Q: The target is a bacterial SPOR domain-containing protein, possibly just one domain of it: MNSSQISEKLTAEGCSPENFVVNGHGSDVYSLRESGGTWSVFYTERGVDEPPIFSSRSEEEACQFFYDFIMRMEHWHIVGFYKEKAAAEAMESRLASVGIKAIRNDIPAYHTRNDTRYRVFVVGKDIFKFKQAFGEPQVAYA

The starting design is a 65-residue minibinder: QSWRPIVRQQLRRSGLADAYDRFIFRRRGDRVYLRDPEDPEARLVVDLRTEMIVDDPSYSDALFQ

The two are predicted to dock like this:
């Protein structure tokens, strides 16, 4: 595969777009980038590029390394962010009705010690099942 | 060094991406304790094994002294 294909291929596998960038600029993300005929894979931390974890003059080799690297990550897609536990439970029930496994992870002290937020996620390709059944996730942070 | 992506990801998924640069981080074992100087009542803890936010009763301001 080549660099013009890899972003679409990763997206089609259910990879989260927040985990990678190809020939672009990001903060706190893994990048695949070409410069001077060399393809490099590296992490950017707070806008500063770290030394590459992989480099090759072969586009195909670098794309394959990056694809395999990103595919090893867990790709959670947030589908709900709620102040009320009952709303998160309702989303879990909706997901169960279409055979999607929900992941819950709550924030016990979001702005104050007793200010809980309830988060619901789906994993990998289940984001496509979600979109087919319910449309784009409607997530409001507050 | 590899723990920062996990913490960044949790902040993005909490609507706190814009606050990432002002957080103070303290790692103890498999947990990272987050302090927001502008929101000191928040008690955010990330467990690096599960890559999730957790409730940790041991969170105290002393972690950041």
């Amino acid at each position: 595969m080549n660099s013009s294909q890899i972003s679409e291929k990763l997206t089609a596998e259910g990879c989260s777009p927040e985990n990678f960038v190809v020939n672009g600029h990001g903060s706190d993300v893994y990048s695949l980038r070409e410069s001077g005929g060399t393809w490099s894979v590296f992490y950017t931390e707070r806008g500063v590029d770290e030394p590459p974890i992989f480099s090759s003059r072969s586009e195909e080799e670098a794309c394959q390394f990056f694809y395999d690297f990103i595919m090893r990550m867990e790709h959670w897609h947030i589908v709900g962010f709620y102040k009320e536990k009952a709303a998160a439970e309702a989303m879990e029930s909706r997901l169960a009705s279409v055979g999607i496994k929900a992941i819950r992870n709550d924030i016990p002290a979001y702005h104050t010690r007793n200010d809980t937020r309830y988060r619901v996620f789906v994993v990998g390709k289940d984001i496509f099942k979600f979109k087919q059944a319910f449309g784009e996730p409607q997530v409001a942070y507050a | 060094q590899s723990w920062r992506p996990i913490v960044r990801q949790q902040l993005r998924r909490s609507g706190l991406a814009d606050a990432y640069d002002r957080f103070i981080f303290r790692r103890r074992g498999d947990r990272v304790y987050l302090r927001d100087p502008e929101d000191p009542e928040a008690r955010l803890v990330v467990d690096l094994r599960t890559e999730m936010i957790v409730d940790d009763p041991s969170y105290s301001d002393a972690l950041f002294q």

Where do they meet?

A: The binder's first helix lies along target Glu18, Asp28, Glu45, Trp76, Arg119 and Phe121. Its second helix meets target Arg46 and Tyr110, while its loops and strands follow the target from Asn105 to Arg113. All structures and outcomes here are computed predictions, with nothing measured in a lab.

Q: Each step edits the baseline, the best binder so far. What does lysine in place of Ser14, in the first helix, do?

A: Predicted affinity falls sharply. Binder Ser14 hydrogen-bonds to target Arg119 and, through its backbone, to target Tyr110. The lysine variant cannot be placed reliably, perhaps because a long, positive side chain fits poorly beside that arginine.

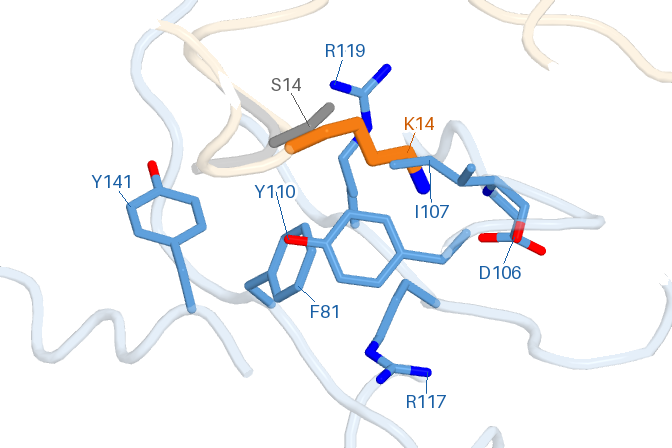
Lysine (orange) in place of Ser14 (gray), overlaid on the earlier pose, with target residues including Tyr110 and Arg119 in blue. Only one of the repeated predictions is pictured each time, with dashes for its possible hydrogen bonds; some don't hold up in repeat predictions, and the text doesn't count them.

Q: And isoleucine in place of Gly15, in the adjoining loop?

A: It ranks lower. The glycine only grazes target Tyr110 and Tyr141, and the variant's position on the target is uncertain. The turn between the helices may need glycine's flexibility or small size.

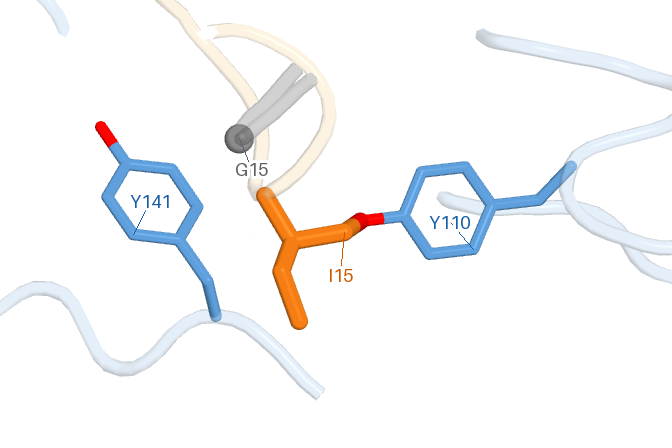
Isoleucine in place of Gly15, with target Tyr110 and Tyr141.

Q: What about leucine in place of Arg8, in the first helix?

A: It is predicted to improve binding greatly, and becomes the baseline. The arginine rests against target Asp28 and forms a salt bridge with it; leucine keeps only the packing. An uncharged, helix-friendly side chain may sit better here, though the contacts alone don't explain so large a gain.

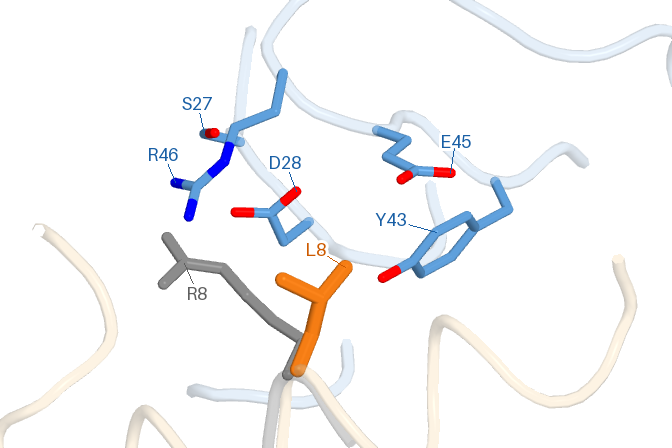
Leucine in place of Arg8, with target Asp28, Tyr43 and Glu45.

Q: How does phenylalanine in place of Asp21, in the second helix, fare?

A: The predicted effect is negative. Aspartate forms a salt bridge with target Arg46, which the ring hardly reaches, so the missing charge pair is a likely cause. Binder Met52 also loses contact with target Phe121.

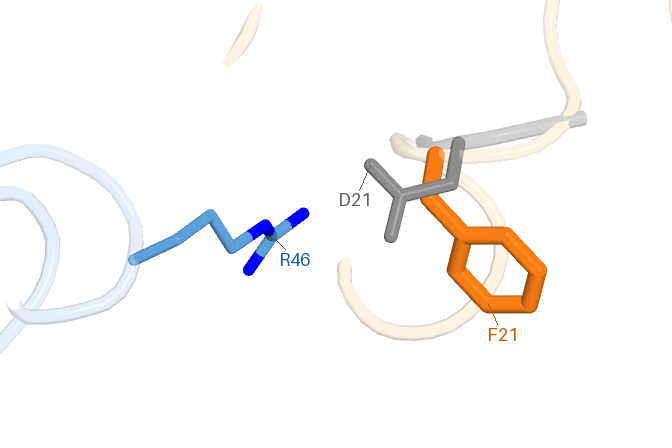
Phenylalanine in place of Asp21, with target Arg46.

Q: What happens with glycine in place of Ser14?

A: Predicted affinity rises, and the edit is carried forward. The backbone hydrogen bond to target Tyr110 survives, while the bond to target Arg119 goes. Elsewhere, binder Glu41 trades a salt bridge with target Arg113 for a hydrogen bond to target Thr112, and binder Ala42 gains a backbone bond with target His111. Those loop adjustments may outweigh the losses.

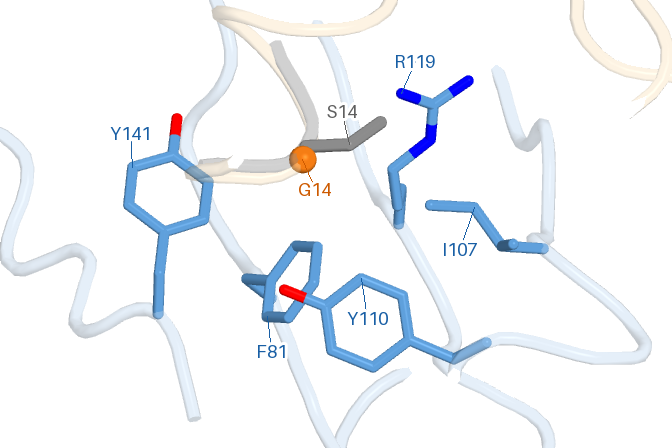
Glycine in place of Ser14, with target Tyr110 and Arg119.

Q: And glycine in place of Ala42, in that loop?

A: This is predicted to impair binding severely. Alanine nestles against target His111, and their backbones share a hydrogen bond. Glycine gives up both, and binder Glu41 loses its bond to target Thr112. The methyl group probably supplies packing and steadies the loop.

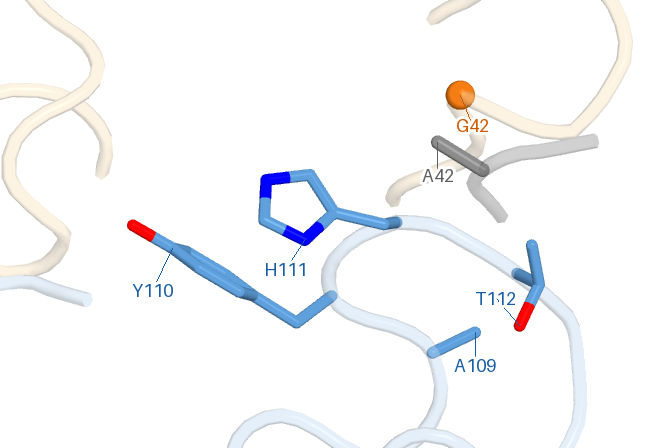
Glycine in place of Ala42, with target His111 and Thr112.

Q: The next step combines serine in place of Leu16 and aspartate in place of Tyr20, both in the second helix, with phenylalanine in place of Ala42. What follows?

A: The design ranks far lower, with no dependable bound arrangement. In the baseline, binder Leu16 leans on target Tyr110, binder Tyr20 engages target Glu45 and Arg46, and binder Ala42 meets target His111. Lost packing, repulsion from that glutamate or crowding in the loop could each contribute, but their effects can't be separated.

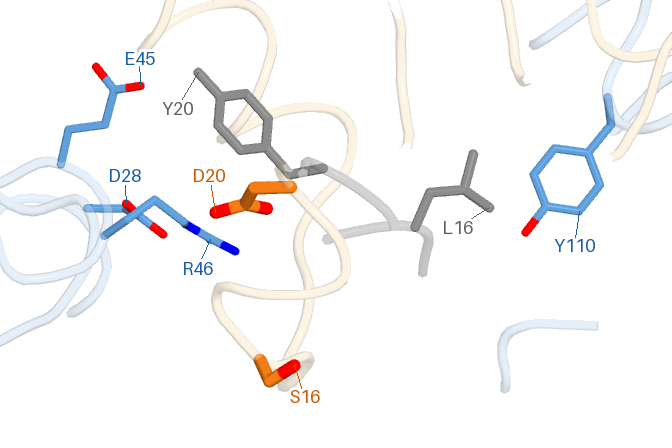
Aspartate in place of Tyr20 and serine in place of Leu16, overlaid on the earlier pose, with target Glu45, Arg46 and Tyr110.

Q: What about phenylalanine in place of Arg12 and leucine in place of Arg13, in the first helix, plus leucine in place of Asp55, in a loop?

A: Together they are predicted to diminish binding greatly. All three positions keep their packing, against target Glu18, Phe121 and Pro108 respectively. However, position 12 loses its salt bridge to target Glu18, position 13 loses its hydrogen bond to the backbone of target Trp76, and hydrogen bonds disappear elsewhere. Nonpolar contact seems a poor substitute, though no single edit can be blamed.

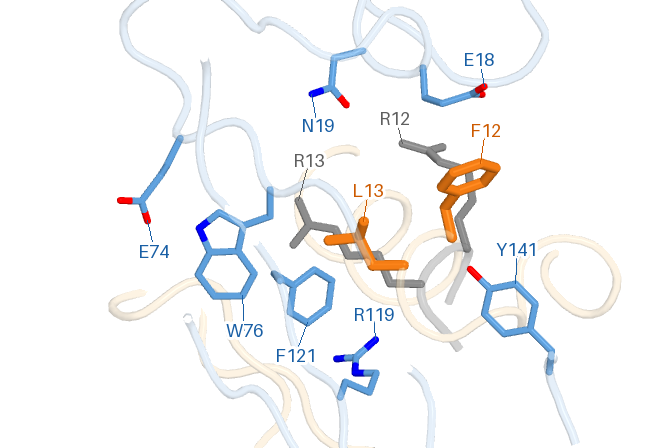
Leucine in place of Arg13 and phenylalanine in place of Arg12, with target Glu18, Trp76 and Phe121.

Q: And valine in place of Arg13, alone?

A: Predicted affinity falls steeply. The arginine reaches the backbone of target Trp76 and lies against target Phe121, whereas the variant has no trustworthy placement. Valine's short, branched side chain cannot hydrogen-bond and suits helices poorly, and either could matter.

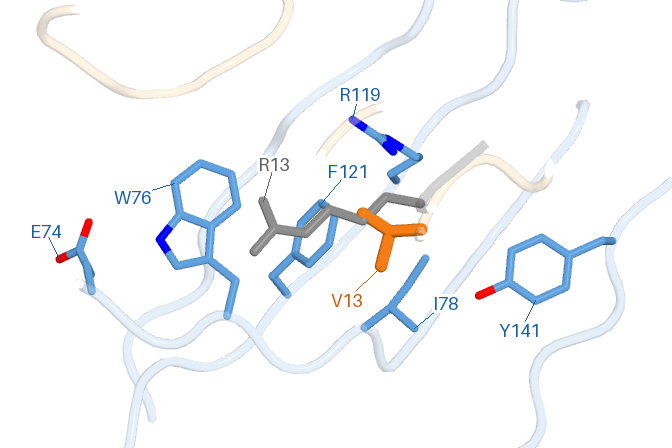
Valine in place of Arg13, with target Trp76, Arg119 and Phe121.

Q: What does proline in place of Arg12 do?

A: The predicted effect is strongly negative. Arginine offers packing and a salt bridge to target Glu18; with proline, no convincing complex emerges. Proline removes the charge and lacks the backbone hydrogen a helix relies on, so it probably distorts this segment.

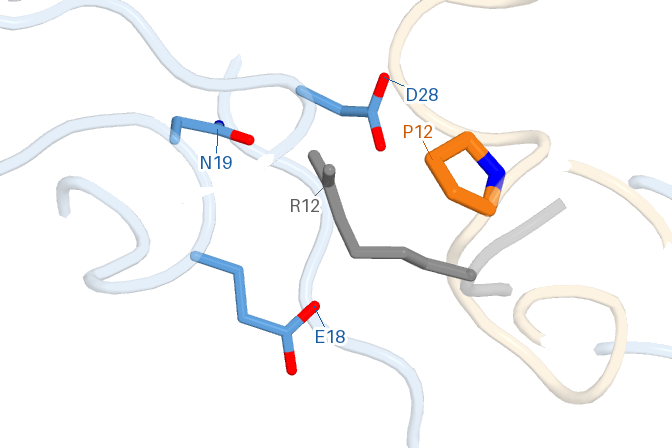
Proline in place of Arg12, with target Glu18, Asn19 and Asp28.

Q: How about methionine in place of Leu8, glutamine in place of Arg13 and serine in place of Gly14, all in the first helix?

A: The combination is predicted to boost binding, and all three enter the baseline. Methionine still contacts target Asp28, though it drops leucine's contact with target Glu45. Glutamine preserves arginine's interactions with target Trp76, Arg119 and Phe121, and serine restores a hydrogen bond to target Arg119. A neutral hydrogen-bond donor at position 13 may suit that positive neighbour, but this step isolates none of the edits.

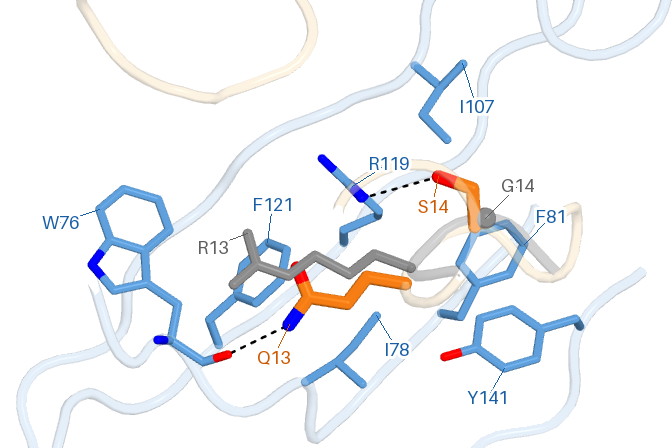
Glutamine in place of Arg13 and serine in place of Gly14, with target Trp76, Arg119 and Phe121.

Q: And glutamate in place of Asp39, in a loop?

A: Predicted affinity hardly moves, so aspartate stays. Both acids touch and hydrogen-bond to target His111, suggesting that the loop accommodates the extra length.

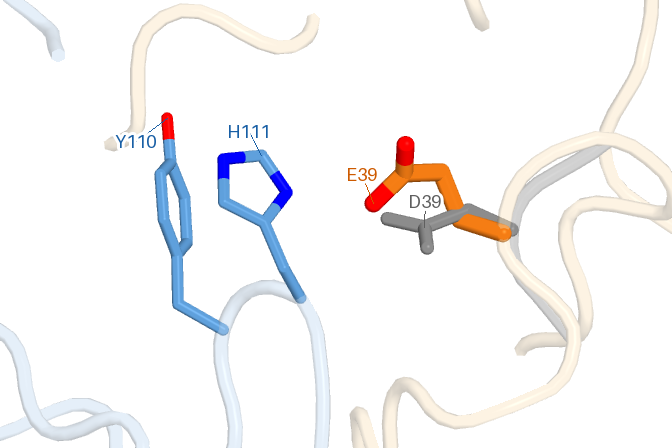
Glutamate in place of Asp39, with target Tyr110 and His111.

Q: What does glycine in place of Ser14 do on this baseline?

A: This time it ranks lower, and serine stays. The hydrogen bond to target Arg119 is lost again. The loop bonds that accompanied glycine earlier are already present, so there may be little left to offset that loss. An edit's effect can reverse when its neighbours change.

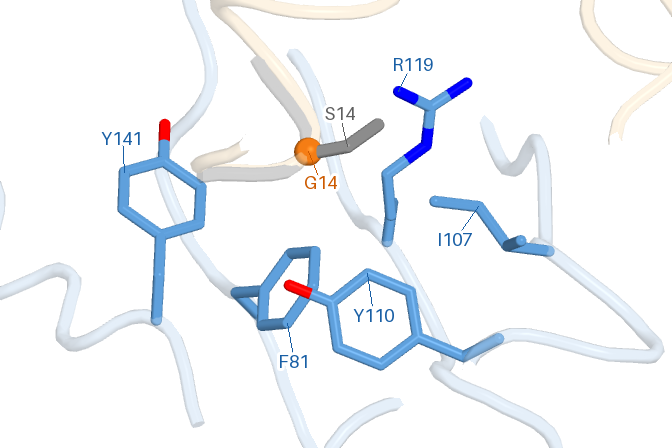
Glycine in place of Ser14, with target Ile107, Tyr110 and Arg119.

Q: What about alanine in place of Asp39?

A: The predicted effect is about neutral, and the baseline stands. Alanine loses the hydrogen bond and most of the contact with target His111, while binder Glu41 gains a backbone bond and a salt bridge with target Arg113. The loop appears able to compensate.

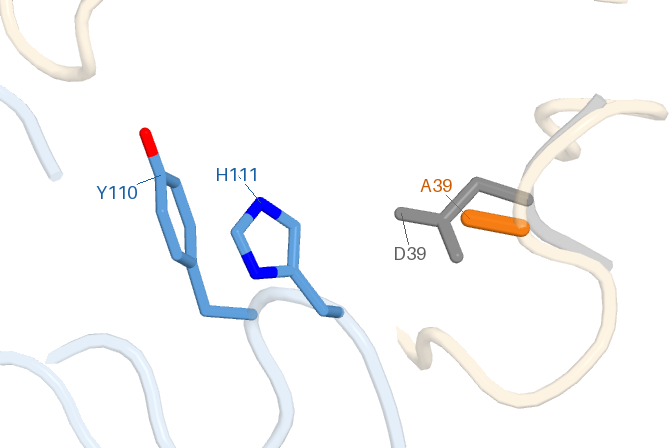
Alanine in place of Asp39, with target Tyr110 and His111.

Q: How does isoleucine in place of Gln9, in the first helix, fare?

A: It is predicted to impair binding heavily. Glutamine only skims target Asn19, Glu74 and Trp76, and isoleucine skims just the first, so local contacts explain little. Farther off, binder Ser14 and Ala42 lose their backbone bonds to target Tyr110 and His111 as other contacts form, suggesting that the binder shifts.

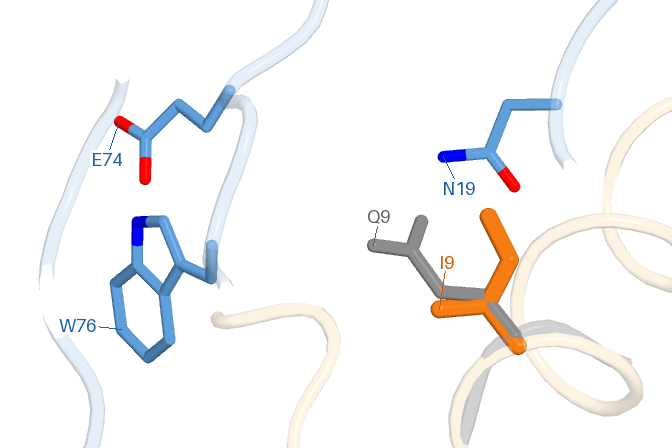
Isoleucine in place of Gln9, with target Asn19, Glu74 and Trp76.

Q: And leucine in place of Gln13?

A: It ranks much lower. Leucine presses against target Trp76, Ile78 and Phe121, but the hydrogen bonds to target Trp76 and Arg119 vanish. Binder Ser14 also loses its bond to target Tyr110, and binder Asp21 its salt bridge to target Arg46. Despite the hydrophobic surroundings, position 13 seems to need a polar tip.

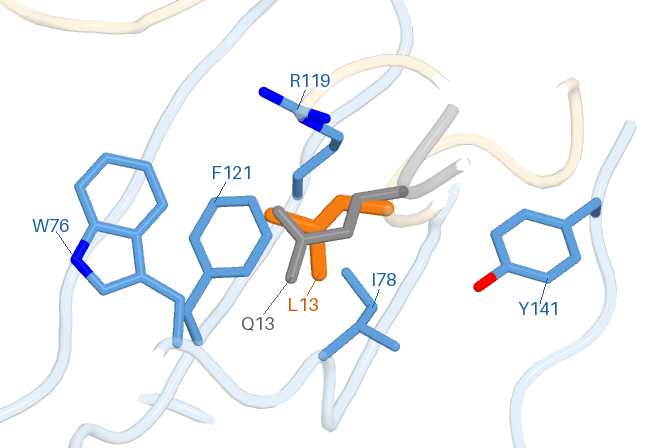
Leucine in place of Gln13, with target Trp76, Ile78 and Phe121.

Q: What happens with lysine in place of Arg12?

A: Predicted binding is essentially unchanged, so arginine remains. It hydrogen-bonds to the backbones of target Glu18, Ser27 and Asp28; lysine keeps only the last of these. A flexible, positive side chain may matter more than the exact bonds.

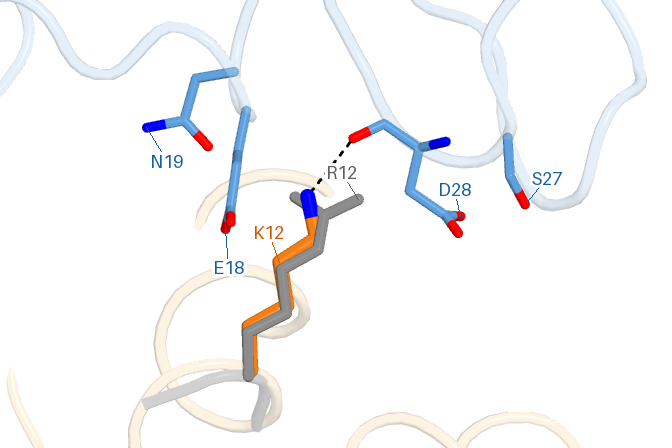
Lysine in place of Arg12, with target Glu18, Ser27 and Asp28.

Q: Which design ranks highest overall?

A: The one with methionine in place of Arg8 and glutamine in place of Arg13, with Ser14 back as it began: QSWRPIVMQQLRQSGLADAYDRFIFRRRGDRVYLRDPEDPEARLVVDLRTEMIVDDPSYSDALFQ

It ranks far higher than the starting design, and its interface is predicted with confidence.

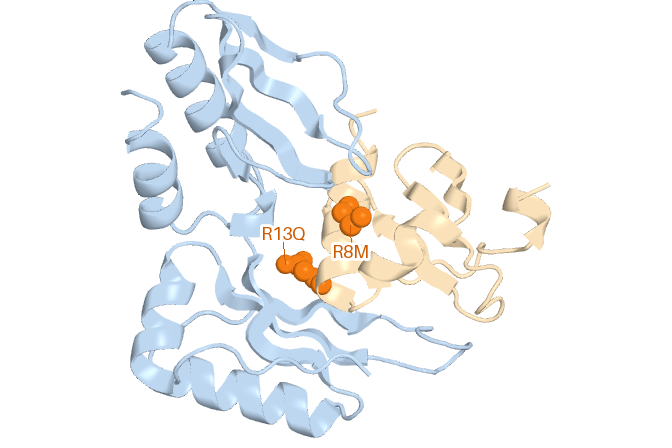
The final complex, with the target pale blue, the binder pale orange and the side chains that differ from the start as orange spheres.

Q: So what does this target want from a binder?

A: The predictions favor a first helix with uncharged packing from leucine or methionine at position 8, arginine or lysine at 12, and a long hydrogen-bond donor such as glutamine at 13 to reach the backbone of target Trp76. Binder position 14 should be small, with serine preferred alongside Met8 and Gln13. Binder Gln9 and Gly15 are worth keeping despite their light contacts.

Beyond that, they favor binder Asp21 opposite target Arg46 and binder Ala42 against target His111, while binder position 39 is tolerant. Binder Leu16 and Tyr20 provide modelled packing, though neither is edited alone. The binder edits to avoid are proline at 12, lysine at 14, isoleucine at 9 or 15, glycine at 42, and nonpolar side chains that sacrifice the polar interactions at 13 or 21.